# Shaping a minibinder against DarP

The target is the dual-action ribosomal maturation protein DarP from Pseudomonadota.

Target sequence: MHNDFYKLETSASDSEPENGEPENPEQAEWVSKSQLKREAHSLTELGKKLVQMDKSLLAKIPLPDNLLEAINSAKNIRQHGALKRQLQYIGKLMRKTDPEPIQAAYEVATNHYRADSQQLHKIENWRDRLLSEGDNALGELTDLHPDADRQHLRQLMRSAKKERELNKPPRAARELFQYLKELVASG

Starting binder sequence: SGGGSQKEASELIEQILKAMYPAQQAILKGQAGDFDEEKTLRLYGKLVSLFEEFVEKFGKREDKKEHKKAMKRFVKAAKRRIKKLEKKAAQ

Predicted structure:
Amino acid sequence: MHNDFYKLETSASDSEPENGEPENPEQAEWVSKSQLKREAHSLTELGKKLVQMDKSLLAKIPLPDNLLEAINSAKNIRQHGALKRQLQYIGKLMRKTDPEPIQAAYEVATNHYRADSQQLHKIENWRDRLLSEGDNALGELTDLHPDADRQHLRQLMRSAKKERELNKPPRAARELFQYLKELVASG
Amino acid sequence: SGGGSQKEASELIEQILKAMYPAQQAILKGQAGDFDEEKTLRLYGKLVSLFEEFVEKFGKREDKKEHKKAMKRFVKAAKRRIKKLEKKAAQ
Repeated sequence: MHNDFYKLETSASDSEPENGEPENPEQAEWVSKSQLKREAHSLTELGKKLVQMDKSLLAKIPLPDNLLEAINSAKNIRQHGALKRQLQYIGKLMRKTDPEPIQAAYEVATNHYRADSQQLHKIENWRDRLLSEGDNALGELTDLHPDADRQHLRQLMRSAKKERELNKPPRAARELFQYLKELVASG
Repeated sequence: SGGGSQKEASELIEQILKAMYPAQQAILKGQAGDFDEEKTLRLYGKLVSLFEEFVEKFGKREDKKEHKKAMKRFVKAAKRRIKKLEKKAAQ
């Protein structure tokens, strides 16, 4: 059976050169040894990160069953020495199971999650600037997002400031955050 | 513009993650002696198609450079493993 993925792979190739395939045996041996040393350290850190990863995100990482069980067990270990030994065991399992797809899937998921977190921080910064800088920040926001409802934003800003002054639940501040989130997401 | 928005990129990344899982599971089963070549190639082809879409729509964006690198590494690793399984099946 001809593998049509070769045709798709050729069409999908990007401009960056392929790394990690040396041209001679001596160079290949050196690269392989250096790569193994970096991978061993990286796998220990990857194991720690997988144990700390939320279960819903972890479910998106294609892990062999024995490795997933070891990671879930580690999440329940509170004693430092026992956890250290479990992390060493996880690293051993990852070296025996091809770790490259696991590392790659982890990076796709966490880069995706990190980007969402950075977006939320940007929205928080806009909210805080609107409440502290007032119309100056509003002008900058509406320049970047011409579709913004300036009057609605001013109303939310006034209400949120009053809530803070009166030590009330931050209902208007939450509504301001949600409006900013939708505004940034649309553009 | 809104057409190439962060929301669209996020949705495509989710689809790629969802496609990685069954493709890798099929490869793992093949390595354990249960190689379903037709299914494995179909799942891998779906993943490649989504990756190609991601590269076309978002491949030049600096904020997606690390996503693209990681996806490419996964696609290349899967290709190598499938080639090895196909060679073993042909013996």

Every structure and every change in binding described here is a computed prediction rather than a measurement.

## Around the target's N-terminus

The first mutant carries E86W, in helix 3 of the binder, where the glutamate has no consistent contact with the target. Binding is predicted to stay about the same, so the starting design remains the running best. The tryptophan lies against target F5, the binder shifts its position, and binder A70 meets target V108. Pairing two aromatic side chains can bury nonpolar surface, but a new contact in a model need not bring a net benefit.

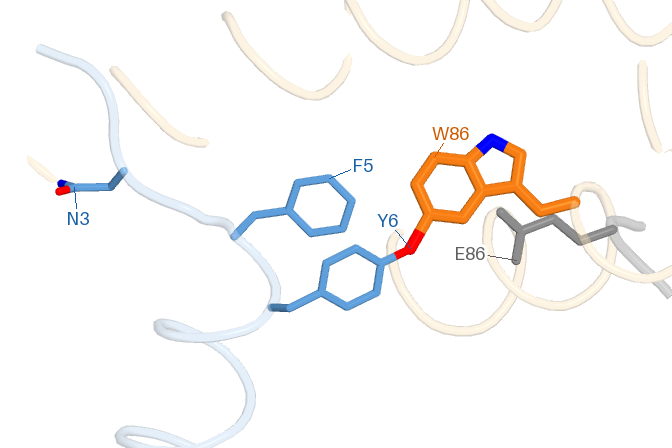
Binder mutation E86W, with the old side chain in gray, the new one in orange, and target N3, F5 and Y6 in blue. Each close-up shows one of several predicted models, with close polar atoms joined by dashes; some don't hold up in repeat predictions, and the text doesn't count them.

Y44T replaces a tyrosine in binder helix 2 that also lacks a regular partner on the target. It is predicted to leave binding essentially unchanged and is not kept. Binder T44 and L41 both touch target F5, while binder L28 settles against target P64 and binder A70 against target V108. Two different ways of reaching F5 bring no advantage, which suggests that it is a poor anchor.

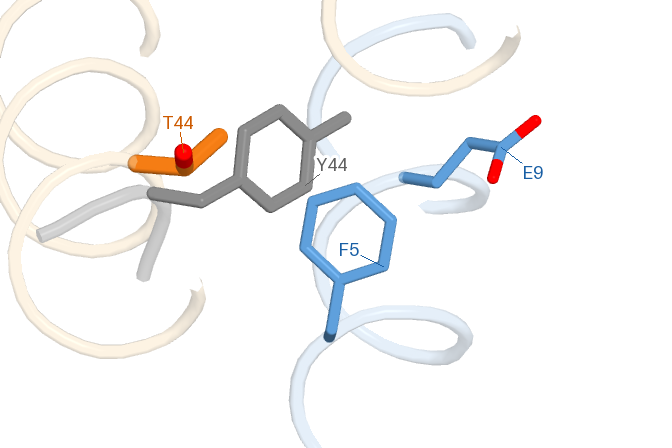
Binder mutation Y44T beside target F5 and E9.

## Helix 1 and the binder's N-terminus

M20L changes a methionine in binder helix 1 that rests on target A105. This mutation is predicted to weaken binding, and the methionine stays. The mutant cannot be placed reliably on the target, so there are no new contacts to interpret. One possibility is that leucine, shorter and branched, cannot fit where the flexible methionine does, even though both are hydrophobic.

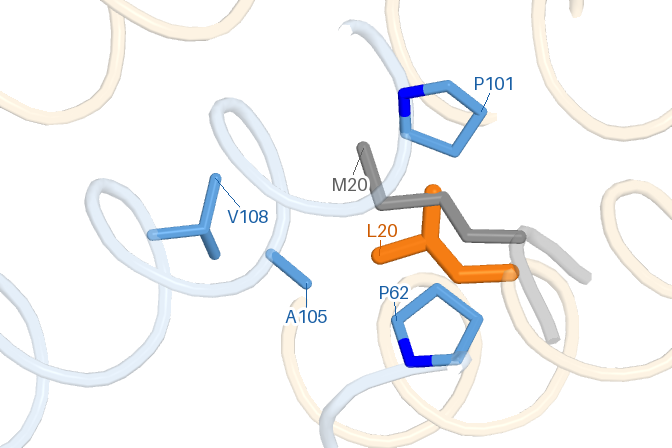
Binder mutation M20L among target P62, P101, A105 and V108.

Near the start of binder helix 1, Q6I replaces a glutamine that has no lasting target contact in the starting design. No appreciable change in binding is predicted, and the running best stands. The isoleucine only grazes target Q119, V184 and A185, probably burying too little surface to matter. Added contacts from binder M20 to target V108 and from binder A77 to target P101 bring no evident gain either.

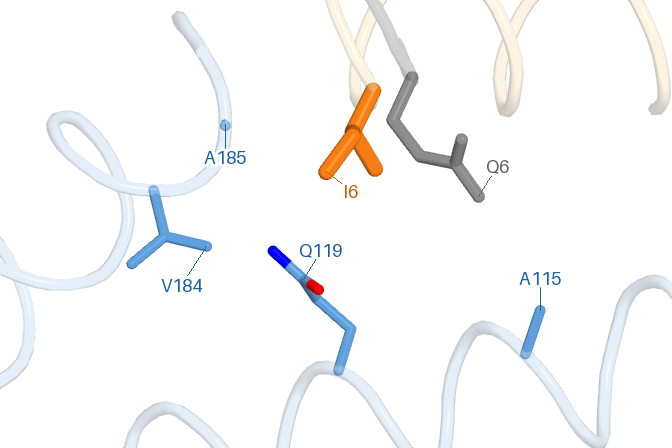
Binder mutation Q6I near target A115, Q119, V184 and A185.

L28Y lies toward the other end of that helix, where the leucine just brushes target P64. It is predicted to strengthen binding greatly, and this mutant becomes the running best. The tyrosine lies along target loop residues P62, L63 and P64 and forms a hydrogen bond to the backbone of P62. Elsewhere, binder Q25 gains a hydrogen bond to the backbone of target L63, binder M20 and F74 reach target V108 and A105 respectively, and binder R81 loses its packing against target D98.

The likely explanation is that tyrosine suits both features of this loop. Proline rings offer nonpolar surfaces for an aromatic ring, and the loop backbone offers polar groups that are not tied up in helical hydrogen bonds.

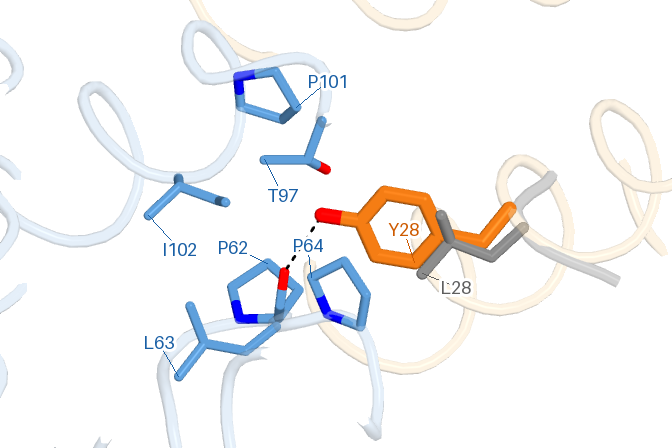
Binder mutation L28Y with target P62, L63, P64, T97, P101 and I102.

With Y28 carried forward, G2Q adds a side chain in the binder's N-terminal loop, where the glycine makes no sustained target contact. Predicted binding is much as before, so the mutation is dropped. The glutamine finds no partner either, presumably because it sits too far from the target.

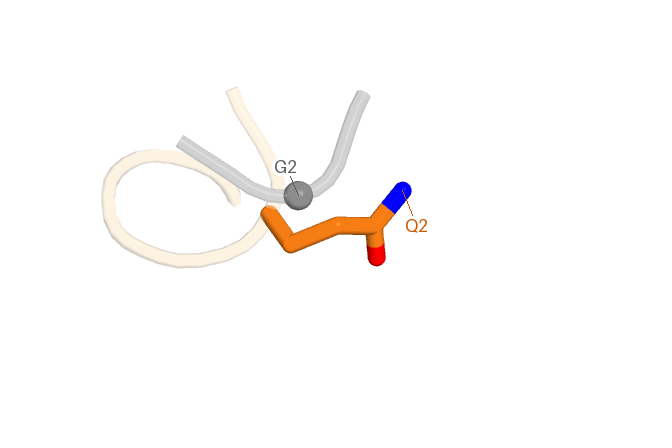
Binder mutation G2Q, with the previous binder superimposed on the new pose and no target residue near enough to show.

Y28I replaces the binder tyrosine that covers target P62, L63 and P64 and bonds to the P62 backbone. The mutation is predicted to weaken binding sharply, and Y28 is retained. Isoleucine keeps only the contact with target P64. Binder M20 also loses target V108, and binder H67 loses a hydrogen bond to the backbone of target N111. Both leucine and isoleucine fall well short of tyrosine here, so hydrophobicity alone seems insufficient, although these mutants do not separate the value of the ring from that of its hydroxyl.

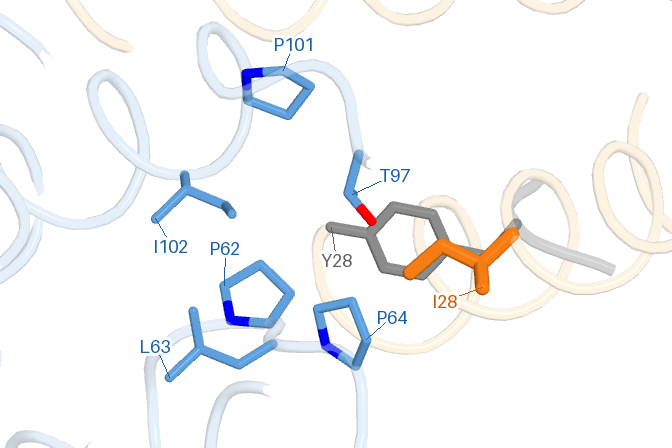
Binder mutation Y28I beside target P62, L63 and P64, with T97, P101 and I102 also shown.

One helical turn away, Q24H alters a binder glutamine that sits against target P62 and P101. Binding is predicted to weaken greatly, so the glutamine stays. Histidine touches the same two prolines, but the binder moves, and its Y28 loses both the hydrogen bond and the packing with target P62. Binder R81 regains its packing against target D98, apparently without making up the loss. The rigid imidazole may fit only by displacing the binder, which would show how a mutation can keep its own contacts while spoiling a neighbor's.

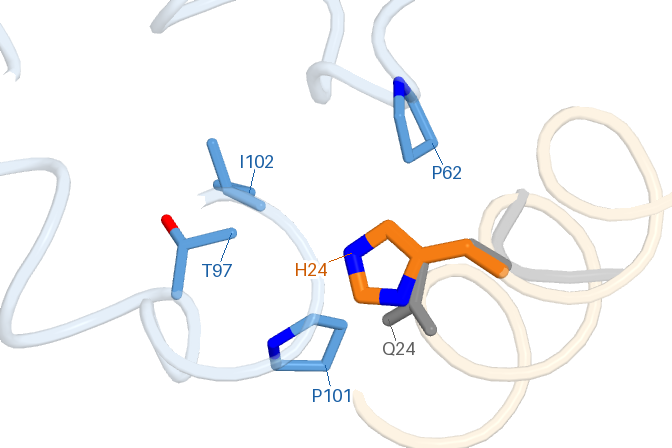
Binder mutation Q24H with target P62, T97, P101 and I102, the previous binder superimposed on the new pose.

Q6M changes a binder glutamine that, in the running best, touches target A185 and shares a backbone-to-backbone hydrogen bond with it. The predicted effect on binding is negligible, and the mutation is not adopted. Methionine lies against target Q119 and A185 without that hydrogen bond, while binder A77 and R81 gain packing with target P101 and D98 respectively. These changes may offset one another, or this edge of the interface may simply contribute little.

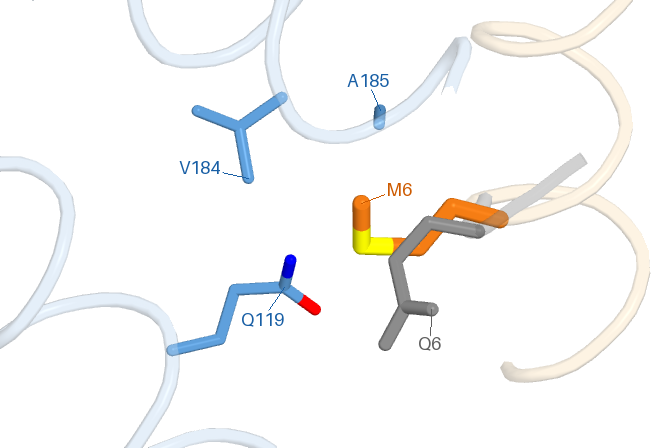
Binder mutation Q6M near target Q119, V184 and A185.

## The target helix around V108 and H112

H67T is in binder helix 3, where the histidine lies against target N111 and H112 and forms hydrogen bonds to the backbone of both. The mutation is predicted to strengthen binding, and it joins L28Y in the running best. Threonine makes only glancing contact with target V108 and N111. Binder A70 trades target E107 for A104, binder R81 packs against target D98 again, and binder M20 loses target V108.

The contacts do not readily explain this gain, since two hydrogen bonds disappear. Perhaps the smaller side chain lets helix 3 settle more comfortably, or avoids the cost of stripping water from a histidine.

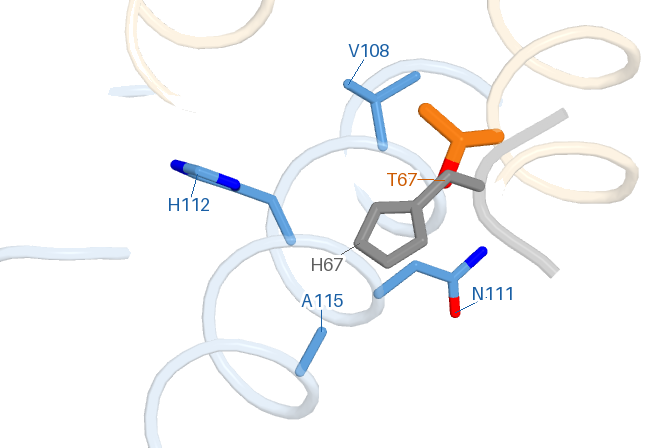
Binder mutation H67T facing target V108, N111, H112 and A115.

L17F enlarges a leucine in binder helix 1 that rests on target V108 and A109. It is predicted to weaken binding and is set aside. Phenylalanine keeps both contacts and also reaches target K60, but the binder shifts. The space against this target helix probably suits leucine, and making room for a broad ring may cost more than the extra contact returns.

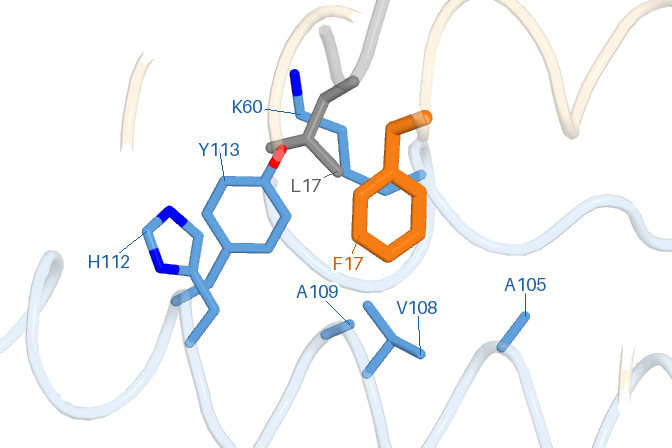
Binder mutation L17F among target K60, A105, V108, A109, H112 and Y113.

A turn earlier in the binder, I13T replaces an isoleucine that leans on target H112. Binding is predicted to hold roughly steady, and the running best keeps isoleucine. Threonine touches the same histidine. Both side chains branch at the beta carbon, so their similar shape may be enough to preserve the contact despite the difference in polarity.

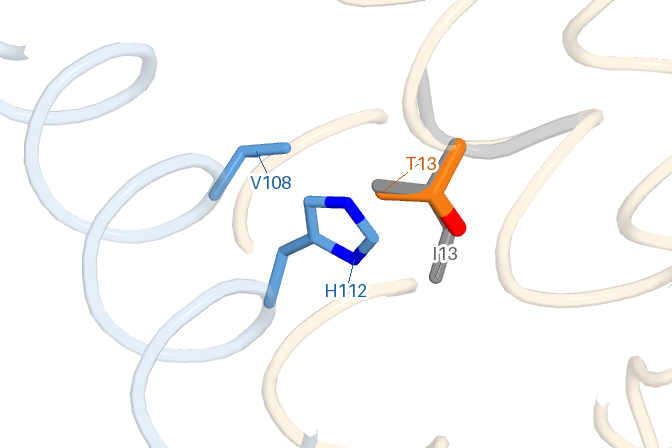
Binder mutation I13T with target V108 and H112, the previous binder superimposed on the new pose.

## The target's C-terminus and the binder's helical bundle

S5T adds a methyl group early in binder helix 1, where the serine skims target A185. The prediction is for no real change in binding, and serine is kept. Threonine rests against target S186, next to the end of the chain. Chain ends are often mobile, which may be why this small contact is worth so little.

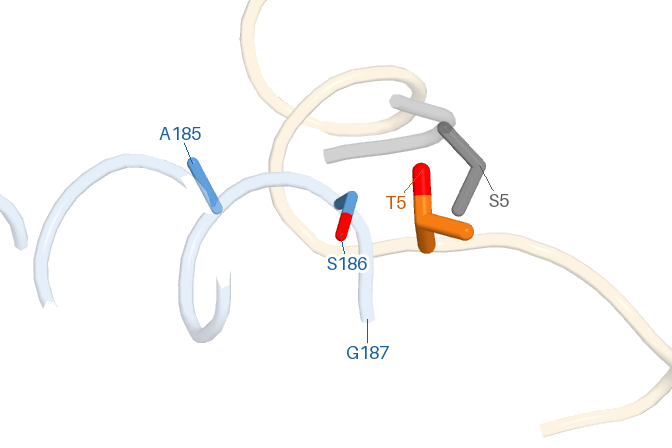
Binder mutation S5T beside target A185, S186 and G187.

F51Y adds a hydroxyl to a phenylalanine in binder helix 2 that has no persistent target contact. It is predicted neither to strengthen nor to weaken binding appreciably, and is not carried forward. The tyrosine likewise stays clear of the target, the probable reason for its small effect. Binder A77 loses its contact with target E100 at no apparent cost.

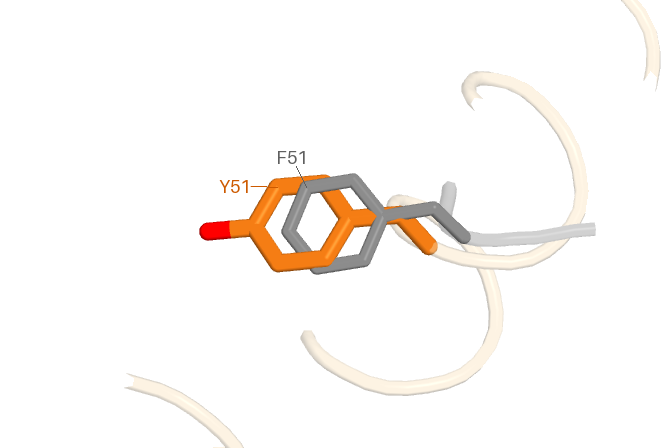
Binder mutation F51Y, with no target residue near enough to show.

In binder helix 3, E66D shortens a glutamate that lightly touches target N111. This mutant is predicted to bind about as well as the running best, which stays in place. Although the binder shifts, aspartate has the same faint contact with N111. With the charge preserved and so little surface involved, side-chain length seems unimportant here.

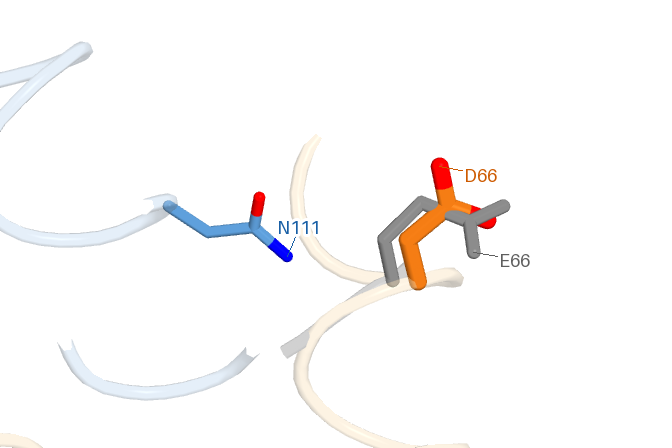
Binder mutation E66D near target N111.

F74Y modifies a ring in binder helix 3 that lies against target P62, P101, A104 and A105. The added hydroxyl is predicted to weaken binding, so phenylalanine remains. Tyrosine keeps target P101 and A104 but loses P62 and A105. The binder shifts, and its A70 moves from target A104 back to E107. A site lined with prolines and alanines probably has neither room nor a good partner for the hydroxyl, unlike the backbone within reach of binder Y28.

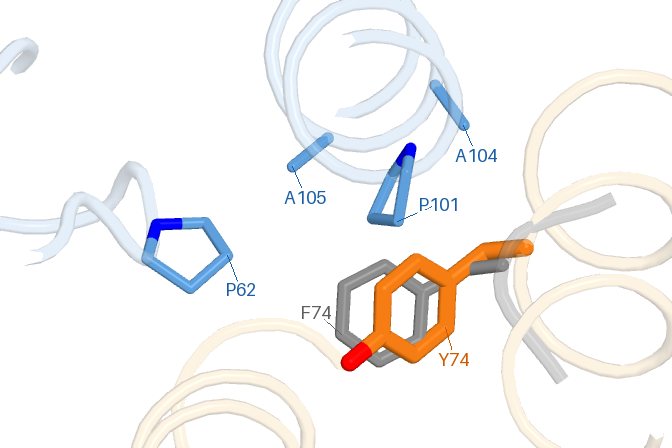
Binder mutation F74Y among target P62, P101, A104 and A105.

Q6N shortens the glutamine in binder helix 1 that rests against target A185. Predicted binding is about the same, and the glutamine is kept. Asparagine only brushes A185. Since isoleucine, methionine and asparagine each perform much like glutamine, this position appears to bear little of the interaction.

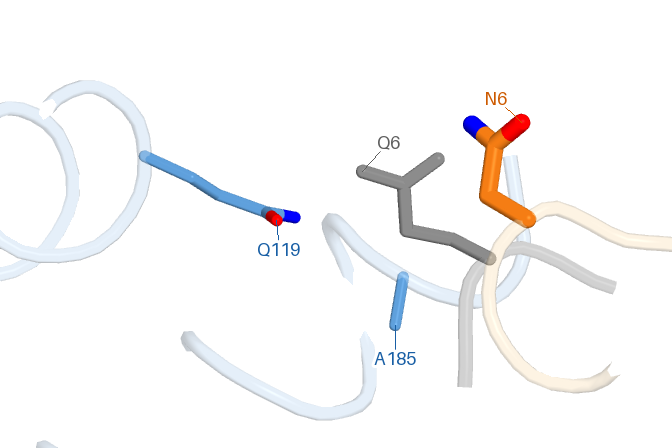
Binder mutation Q6N near target Q119 and A185.

## The interface as a whole

The best design overall carries L28Y/H67T. Together these mutations are predicted to strengthen binding greatly over the starting design, and the interface is modelled with confidence.

Final binder sequence: SGGGSQKEASELIEQILKAMYPAQQAIYKGQAGDFDEEKTLRLYGKLVSLFEEFVEKFGKREDKKETKKAMKRFVKAAKRRIKKLEKKAAQ

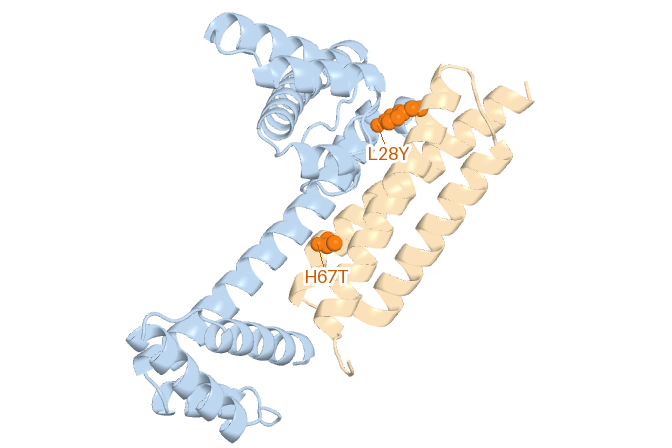
The final complex, with the target in pale blue, the binder in pale orange, and the side chains changed by L28Y/H67T as orange spheres.

The predictions favor a binder whose helices 1 and 3 cover both the target loop from I61 to P64 and the target helix from E100 to Y113. At the loop, they favor tyrosine at binder position 28, which combines ring packing with a backbone hydrogen bond. Beside it, they prefer glutamine to histidine at binder position 24, and binder Q25 supplies another hydrogen bond to the loop backbone.

Along the target helix, the models favor closely fitted nonpolar side chains: binder L17 on target V108 and A109, binder M20 on target A105, and binder F74 among target P62, P101, A104 and A105. At binder position 67, the small threonine is preferred to histidine. Modelled salt bridges border this patch, from binder E14, R73 and R81 to target K60, E100 and E107, and D98 respectively, although no mutant tests those residues directly.

The predictions argue against leucine or isoleucine at binder position 28, histidine at 24, phenylalanine at 17, leucine at 20 and tyrosine at 74, and they show no benefit from added contacts with the target's chain ends. They favor keeping the close nonpolar fit at the center while engaging both the prolines and the backbone of the neighboring target loop.